# Side-chain substitutions in a minibinder against a Jannaschia VOC family protein

A tyrosine, next to a proline in a loop, was the most distinctive residue of the site examined on this VOC family protein from Jannaschia. Nearby lay hydrophobic strand residues, a short helix and several polar side chains. All structures and outcomes were computed by modeling each complex, and none was measured.

Target sequence: MLNVHQITPFVTVPDLGEGIAFFEGLGFECTFRGCDPDYAFLRCDGGAIRLLADSSATATAAMAQAIVYVDVADVDQLHVALRPFLNSCADDVANGPRDQPYGQRELIVRAPGGTLIFFGSPIK

Starting binder, 90 residues: HLTPEERQRYEEMSAAKMEALVSQIEELGETELAERLRKVLRDFRRTGDEEELMEGLAEVIREYYPGASEAVRQLLRAIYMTAQAYVLAK

The two are predicted to dock like this:
């Protein structure tokens, strides 16, 4: 029996400072930042992600079709909370919330470097 | 930002992945569902219309997903998320 405590995805971004600022705008807290290699650890409630800097991140994320799916209690309440930050982003960064044909309501945001962050909750 | 060459390659990879997933649906015996999904993909290949792609996939998936087996549900979800990732890529 595996005794797994947490799974923490790596998200590659073209610039570490930009990536940290973006995820802090989404409500994550950066609790560690290294400088060689360019690496950060960020937490949000019961979850966490790690950032790695790579100037080729956009091409890499697109080829891998990188997606991080974040299950949340209520994506509409999340969207209201994120609105000030999302309004400061380019118009095509955020998509939704929208009811998807597979029974989830989702807000999809594109991180620097092209990784898609899906925030989802069940359609009520 | 993707270069035009990277964008073209990403489009080709995404289309091939969706077609492979549709073939798996057909192999599971869901021939009508596979045929409907292929029509949407063919229309997209002809027109390049991303909104039509997403609307067409959503219509078919919404109809079949509630009654589908778990294996078919996973394939339908993979198809839709593949298309969505392609459309939202920059």
């Amino acid at each position: 029996m595996l005794n797994v405590h947490q799974i923490t995805p790596f998200v590659t971004v073209p610039d570490l400072g930009e990536g940290i600022a973006f995820f802090e705008g989404l409500g994550f807290e950066c609790t560690f930042r290294g400088c060689d290699p360019d690496y950060a650890f960020l937490r949000c409630d019961g979850g966490a992600i790690r950032l790695l800097a790579d100037s080729s991140a956009t091409a890499t994320a697109a080829m891998a079709q990188a997606i991080v799916y974040v299950d949340v209690a209520d994506v509409d309440q999340l969207h209201v909370a994120l609105r000030p930050f999302l309004n400061s982003c380019a118009d095509d960064v955020a998509n939704g919330p929208r009811d998807q044909p597979y029974g989830q309501r989702e807000l999809i945001v594109r991180a620097p470097g092209g990784t898609l962050i899906f925030f989802g909750s069940p359609i009520k | 930002h993707l270069t035009p060459e990277e964008r073209q390659r990403y489009e080709e990879m995404s289309a091939a992945k969706m077609e492979a997933l549709v073939s798996q649906i057909e192999e599971l015996g869901e021939t009508e569902l596979a045929e409907r999904l292929r029509k949407v993909l063919r229309d997209f290949r002809r027109t390049g219309d991303e909104e039509e792609l997403m609307e067409g996939l959503a219509e078919v998936i919404r109809e079949y997903y509630p009654g589908a087996s778990e294996a078919v549900r996973q394939l339908l979800r993979a198809i839709y998320m593949t298309a969505q990732a392609y459309v939202l890529a920059k």

Initially, binder helix 1 lay against target A62, M63 and Q65, while helices 3 and 4 met the loop bearing target P101 and Y102. Helix 4 continued across target I67, F118, I108 and L116. Each step modified the baseline, the best design up to that point.

## S23E+Q84L

S23E+Q84L was predicted to be roughly affinity-neutral and was not retained. Binder position 23 had no steady target contact in either form. In helix 4, Q84 had hydrogen-bonded to target Q100 and packed on I108, whereas leucine lay against target F118. The new hydrophobic contact may have offset those losses.

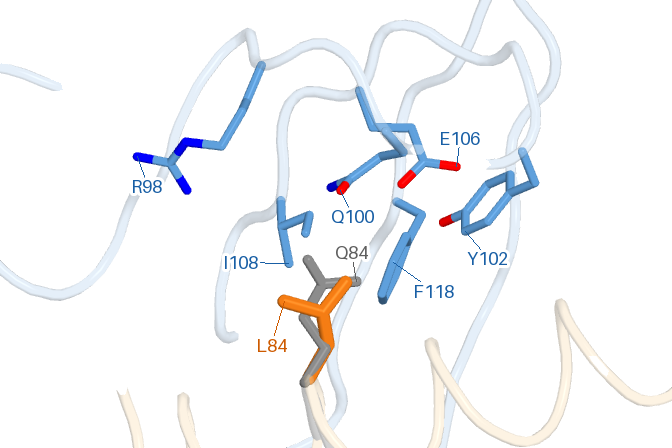
Q84L near target Q100, I108 and F118, with the old side chain in gray, the new one in orange and target residues in blue. Here and below, any dashes link polar atoms that lie close in one sampled model; the text follows the consensus of the predictions, so the two can differ.

## Y10L+K90R

Y10L+K90R appeared in the model to enhance binding and became the baseline. In helix 1, leucine kept the tyrosine's contact with target Q65 but exchanged A62 for M63, a suitable nonpolar partner. At the C-terminus, lysine had merely rested against target D92 and R110. Arginine formed a salt bridge with D92, despite approaching the like charge of R110. Binder T82 also gained a backbone hydrogen bond to target Q65. Either substitution could have supplied the benefit.

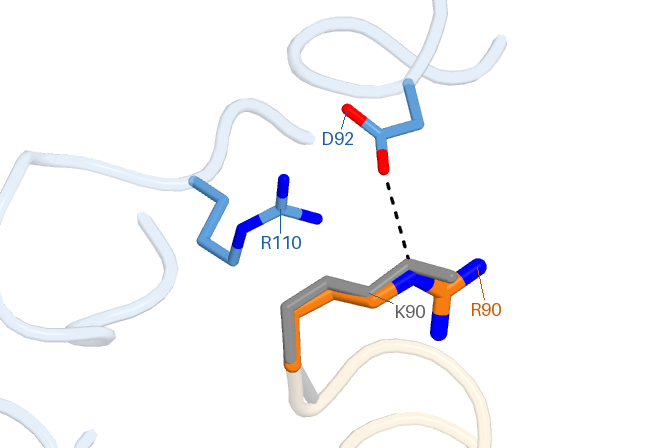
K90R beside target D92 and R110.

## R9E+A85V

Versus the baseline, R9E+A85V was predicted to bind far worse and was discarded. Binder position 9 touched target M63 with either charge. In helix 4, A85 had contacted only target Q65, while valine also reached I67 and L116. Binder Y80 gained a hydrogen bond to target Q100, but T82 lost its bond to Q65. The branched valine may have crowded a closely fitting helix.

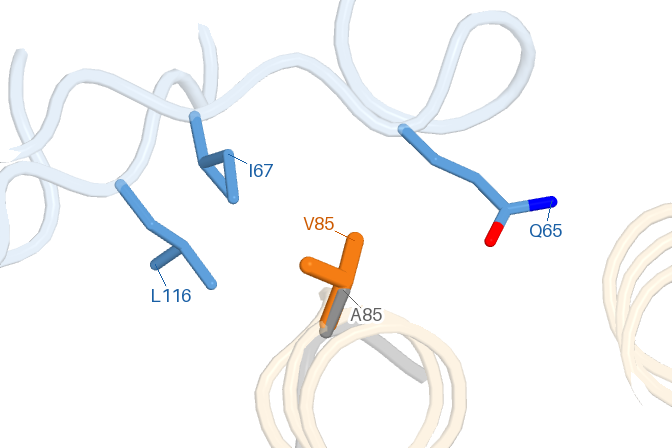
A85V among target Q65, I67 and L116.

## R77Q+A78E

The binder with R77Q+A78E was a stronger predicted hit and replaced the baseline. Glutamine preserved the arginine's packing on target Y102, and neighboring position 78 in helix 4 still had no steady contact. In helix 1, E6 replaced R9 against target M63, and L10 added target A62. These small shifts did not clearly explain the gain.

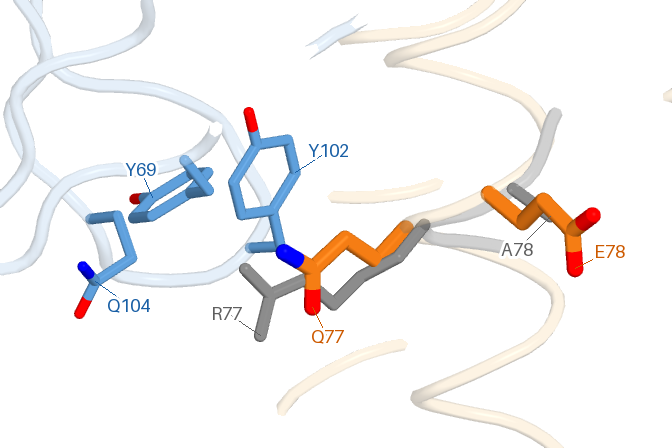
R77Q+A78E near target Y69, Y102 and Q104.

## I61S+M81F

In the modeled complex, I61S+M81F was strongly affinity-reducing and was rejected. Serine in helix 3 still met target P101, but offered less nonpolar surface than isoleucine. Binder M81 had fitted among target I67, Y69, Y102 and F118, and phenylalanine lost Y69. A rigid ring may suit this cluster less well than flexible methionine.

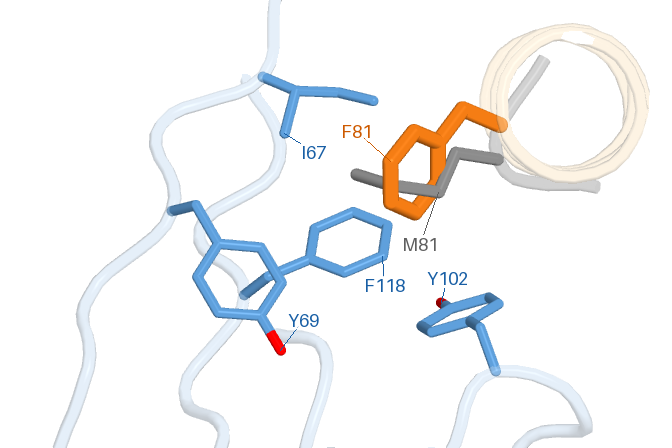
M81F among target I67, Y69, Y102 and F118.

## L88G+A89K

The prediction for L88G+A89K was a large loss of affinity, so the baseline stood. At the end of helix 4, L88 had packed on target N95, I108 and L116 and made a backbone hydrogen bond to R110. Glycine kept none of this, and lysine lost the faint contact of A89 with target A62. Uncovering the hydrophobic strand residues was a plausible cause.

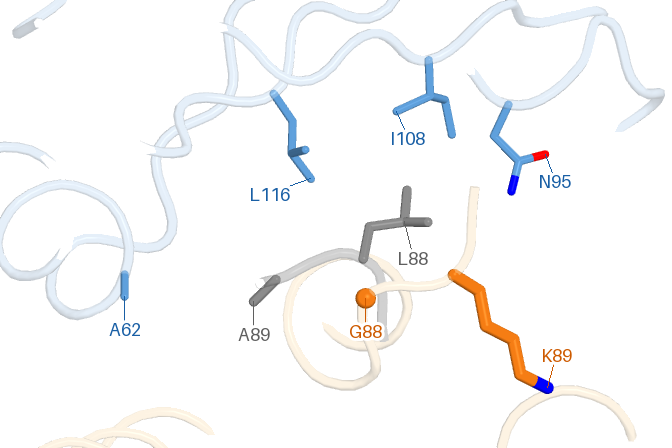
L88G+A89K near target A62, N95, I108 and L116.

## T82H+R90D

T82H+R90D appeared to impair modeled binding and was set aside. Histidine in helix 4 only grazed target Q65, without the backbone hydrogen bond of T82. Aspartate gave up the salt bridge of R90 and scarcely reached target D92 or R110. A carboxylate near D92 would be expected to be unfavorable, although both substitutions removed a polar interaction.

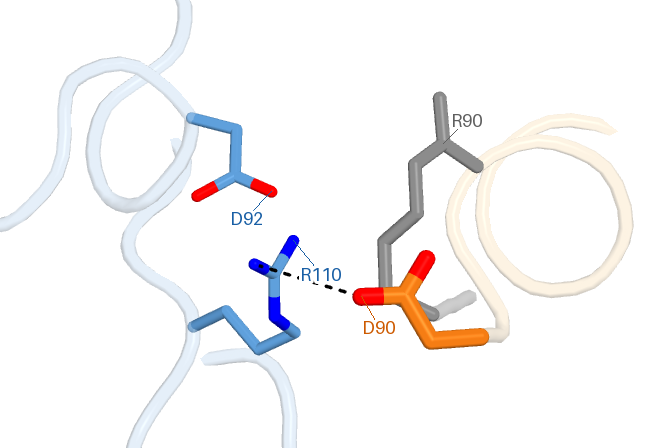
R90D beside target D92 and R110.

## K17L+M81F

Relative to the baseline, K17L+M81F was computed to bind far worse and was dropped. Leucine in helix 1 lost the lysine's marginal contact with target Q65, and binder S14 lost its hydrogen bond to that residue. F81 again missed target Y69. A second large decline with different accompanying chemistry pointed toward M81F, without isolating it.

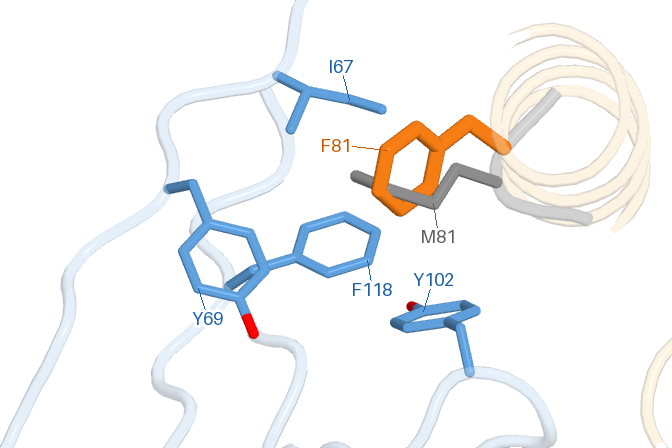
M81F within the cluster of target I67, Y69, Y102 and F118.

## T82Y+L88Y

T82Y+L88Y gave a weaker predicted hit and was not adopted. Binder Y82 packed on target Q65 and I67 in place of the backbone hydrogen bond. Y88 still covered target I108 and L116 but lost N95 and the bond to R110. Binder L10 also left target A62 and M63, suggesting that the bulky rings altered how the helices sat.

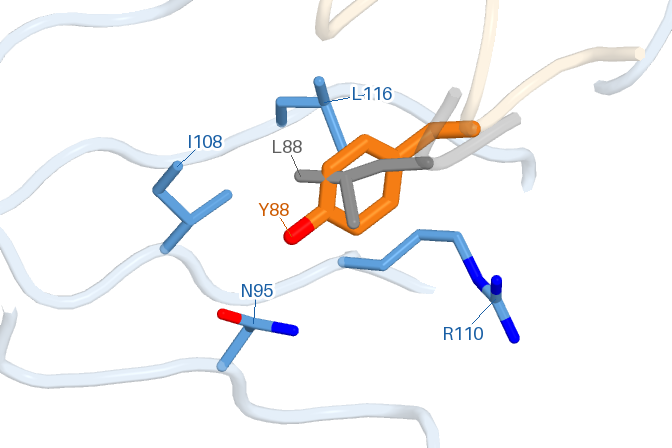
L88Y near target N95, I108, R110 and L116.

## L2M+T82I

For the binder in complex with the target, L2M+T82I was predicted to reduce affinity, and the baseline was kept. In the N-terminal loop, L2 had rested on target A59 and A62, while methionine only brushed A59. I82 made no steady contact, so this replacement of threonine, like the earlier ones, forfeited the bond to target Q65. The bond between binder L88 and target R110 also disappeared.

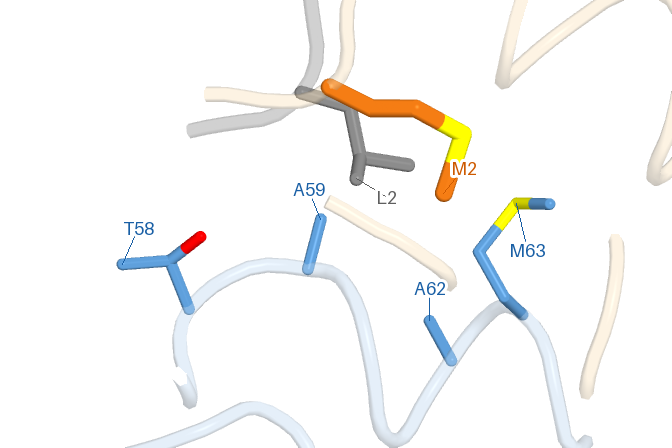
L2M beside target T58, A59, A62 and M63.

## R62Y+R90S

R62Y+R90S was classed as affinity-reducing in the prediction and was not carried forward. In helix 3, tyrosine packed on target P101, which arginine had hardly reached, but binder A58 lost that contact. S90 no longer engaged target D92 or R110, and the backbone bonds of binder T82 and L88 were lost. The added ring contact apparently could not compensate.

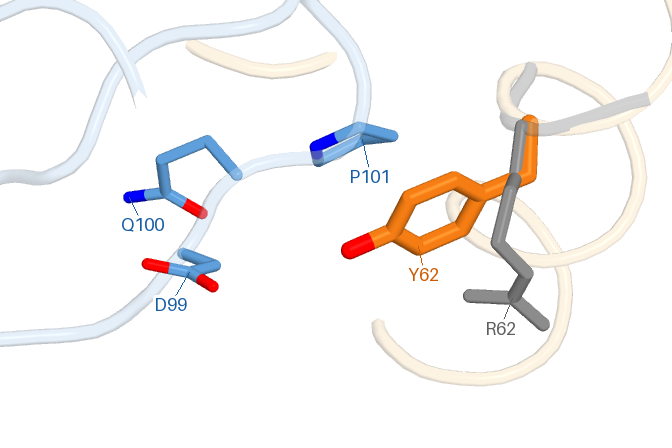
R62Y near target D99, Q100 and P101.

## K17N+L88A

K17N+L88A was modeled as impairing binding, leaving the baseline unchanged. Asparagine turned the faint contact of binder K17 with target Q65 into a hydrogen bond. Alanine, however, retained only target L116 among the leucine's partners. With smaller and larger residues both appearing in weaker designs, leucine seemed well sized for position 88.

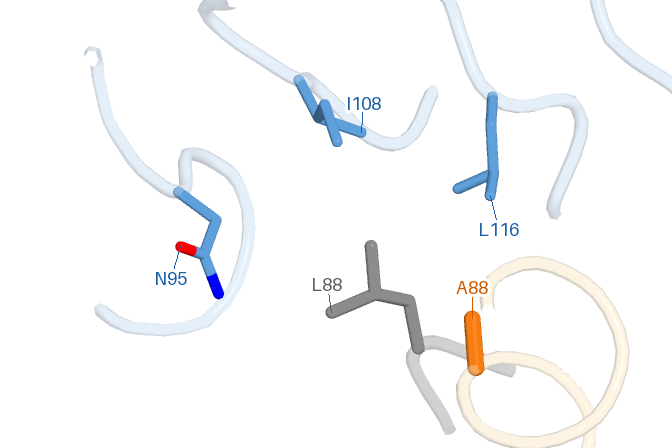
L88A near target N95, I108 and L116.

## Y80E+A85P

Against the baseline, Y80E+A85P was predicted to bind far worse and was discarded. The model could not place this binder reliably, so its contacts were unknown. Y80 had lain against target P101 and Y102, and A85 against target Q65. Glutamate would remove ring packing, while proline could distort helix 4.

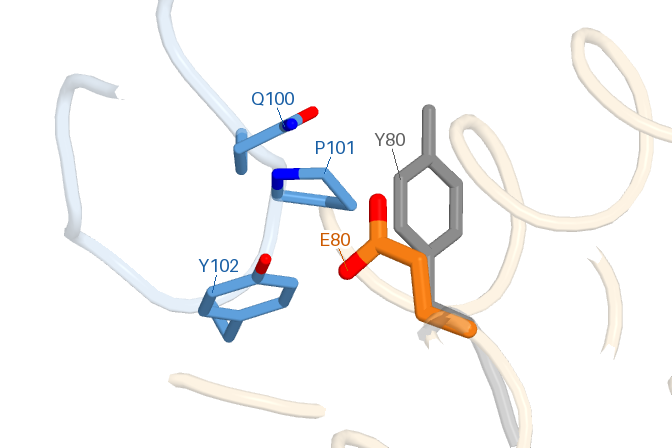
Y80E near target Q100, P101 and Y102, with the variant laid onto the baseline pose.

## A58L+Y80E

The binder with A58L+Y80E was a far weaker predicted hit and was rejected. Its position on the target was again uncertain. Binder A58, in helix 3, and Y80 had both contacted target P101. Leucine may have crowded that proline, but the recurrence of Y80E suggested that a charged side chain substituted poorly for the ring.

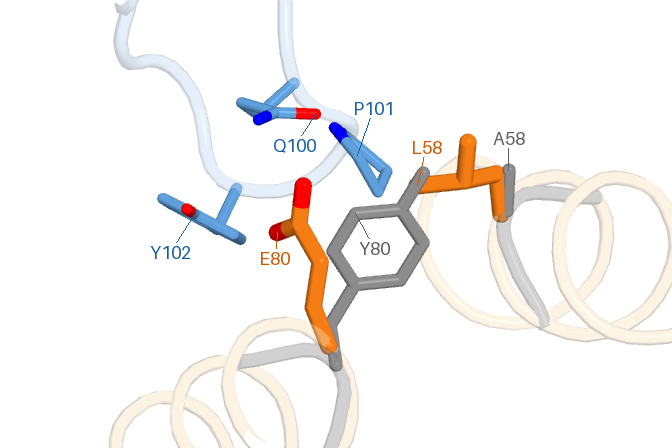
A58L+Y80E near target Q100, P101 and Y102, overlaid on the baseline pose.

## Y80F+A85D

Y80F+A85D was computed to be strongly affinity-reducing and was not kept. No dependable binding geometry emerged. Phenylalanine preserved the ring of binder Y80, removing only its hydroxyl. Aspartate at position 85 would bring a charge close to hydrophobic target I67 and L116, which seemed the likelier disruption, although the effects were not separated.

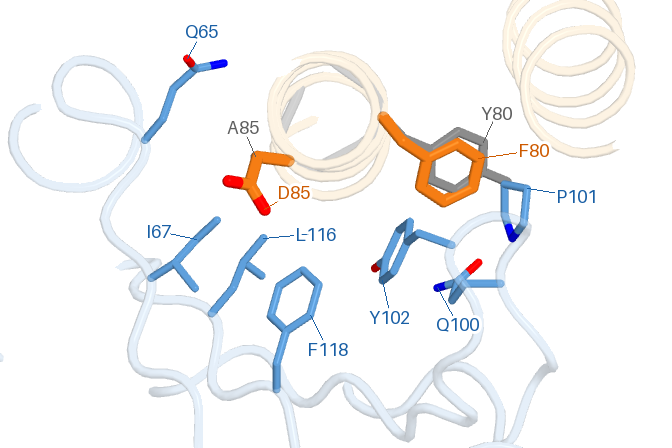
Y80F+A85D near target Q65, I67, P101, Y102 and L116, superimposed on the baseline pose.

## Y80H+Q84F

The prediction for Y80H+Q84F was far weaker binding, and the baseline remained. Histidine maintained the tyrosine's contacts with target P101 and Y102. F84 kept the glutamine's contact with target I108 and added N95, while binder L88 lost both. The phenyl ring may have displaced the leucine, and the smaller, more polar histidine may have packed less effectively.

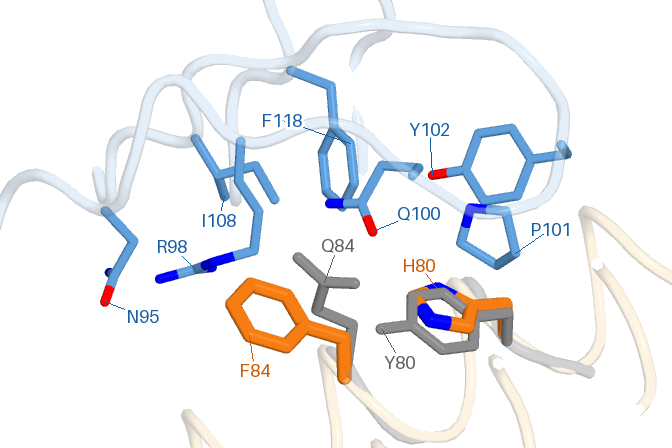
Y80H+Q84F near target N95, P101, Y102 and I108.

## The final design

The best design carried Y10L+K90R+R77Q+A78E. It was predicted to bind far better than the starting binder, with a confidently modeled interface.

Final sequence: HLTPEERQRLEEMSAAKMEALVSQIEELGETELAERLRKVLRDFRRTGDEEELMEGLAEVIREYYPGASEAVRQLLQEIYMTAQAYVLAR

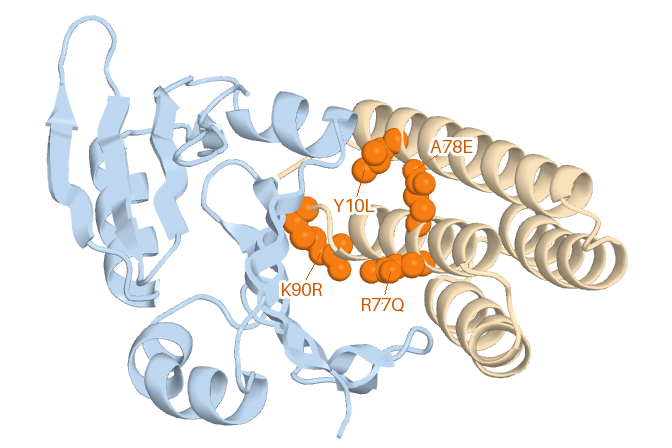
The final complex, with the target in pale blue, the binder in pale orange and side chains that differ from the start as orange spheres.

## What the predictions favored

Helix 4 carried most of the interface. The predictions favored tyrosine at binder position 80 against target P101 and Y102, flexible methionine at 81 among target I67, Y69, Y102 and F118, and leucine at 88 over target I108 and L116. Threonine at 82 and a small alanine at 85 suited the approach to target Q65, and arginine at 90 complemented target D92.

Binder A58, I61 and Y65 completed the enclosure of the target's proline–tyrosine loop, while L2, L10 and M13 covered its short helix. Glutamine at 77 and glutamate at 78 were favored together, for unclear reasons, and position 84 appeared to tolerate leucine.

The predictions argued against glutamate at 80, phenylalanine at 81, bulkier residues at 82 or 85, resizing the leucine at 88, and losing the positive charge at 90. Because substitutions were always made in pairs, these single-position preferences remained inferences.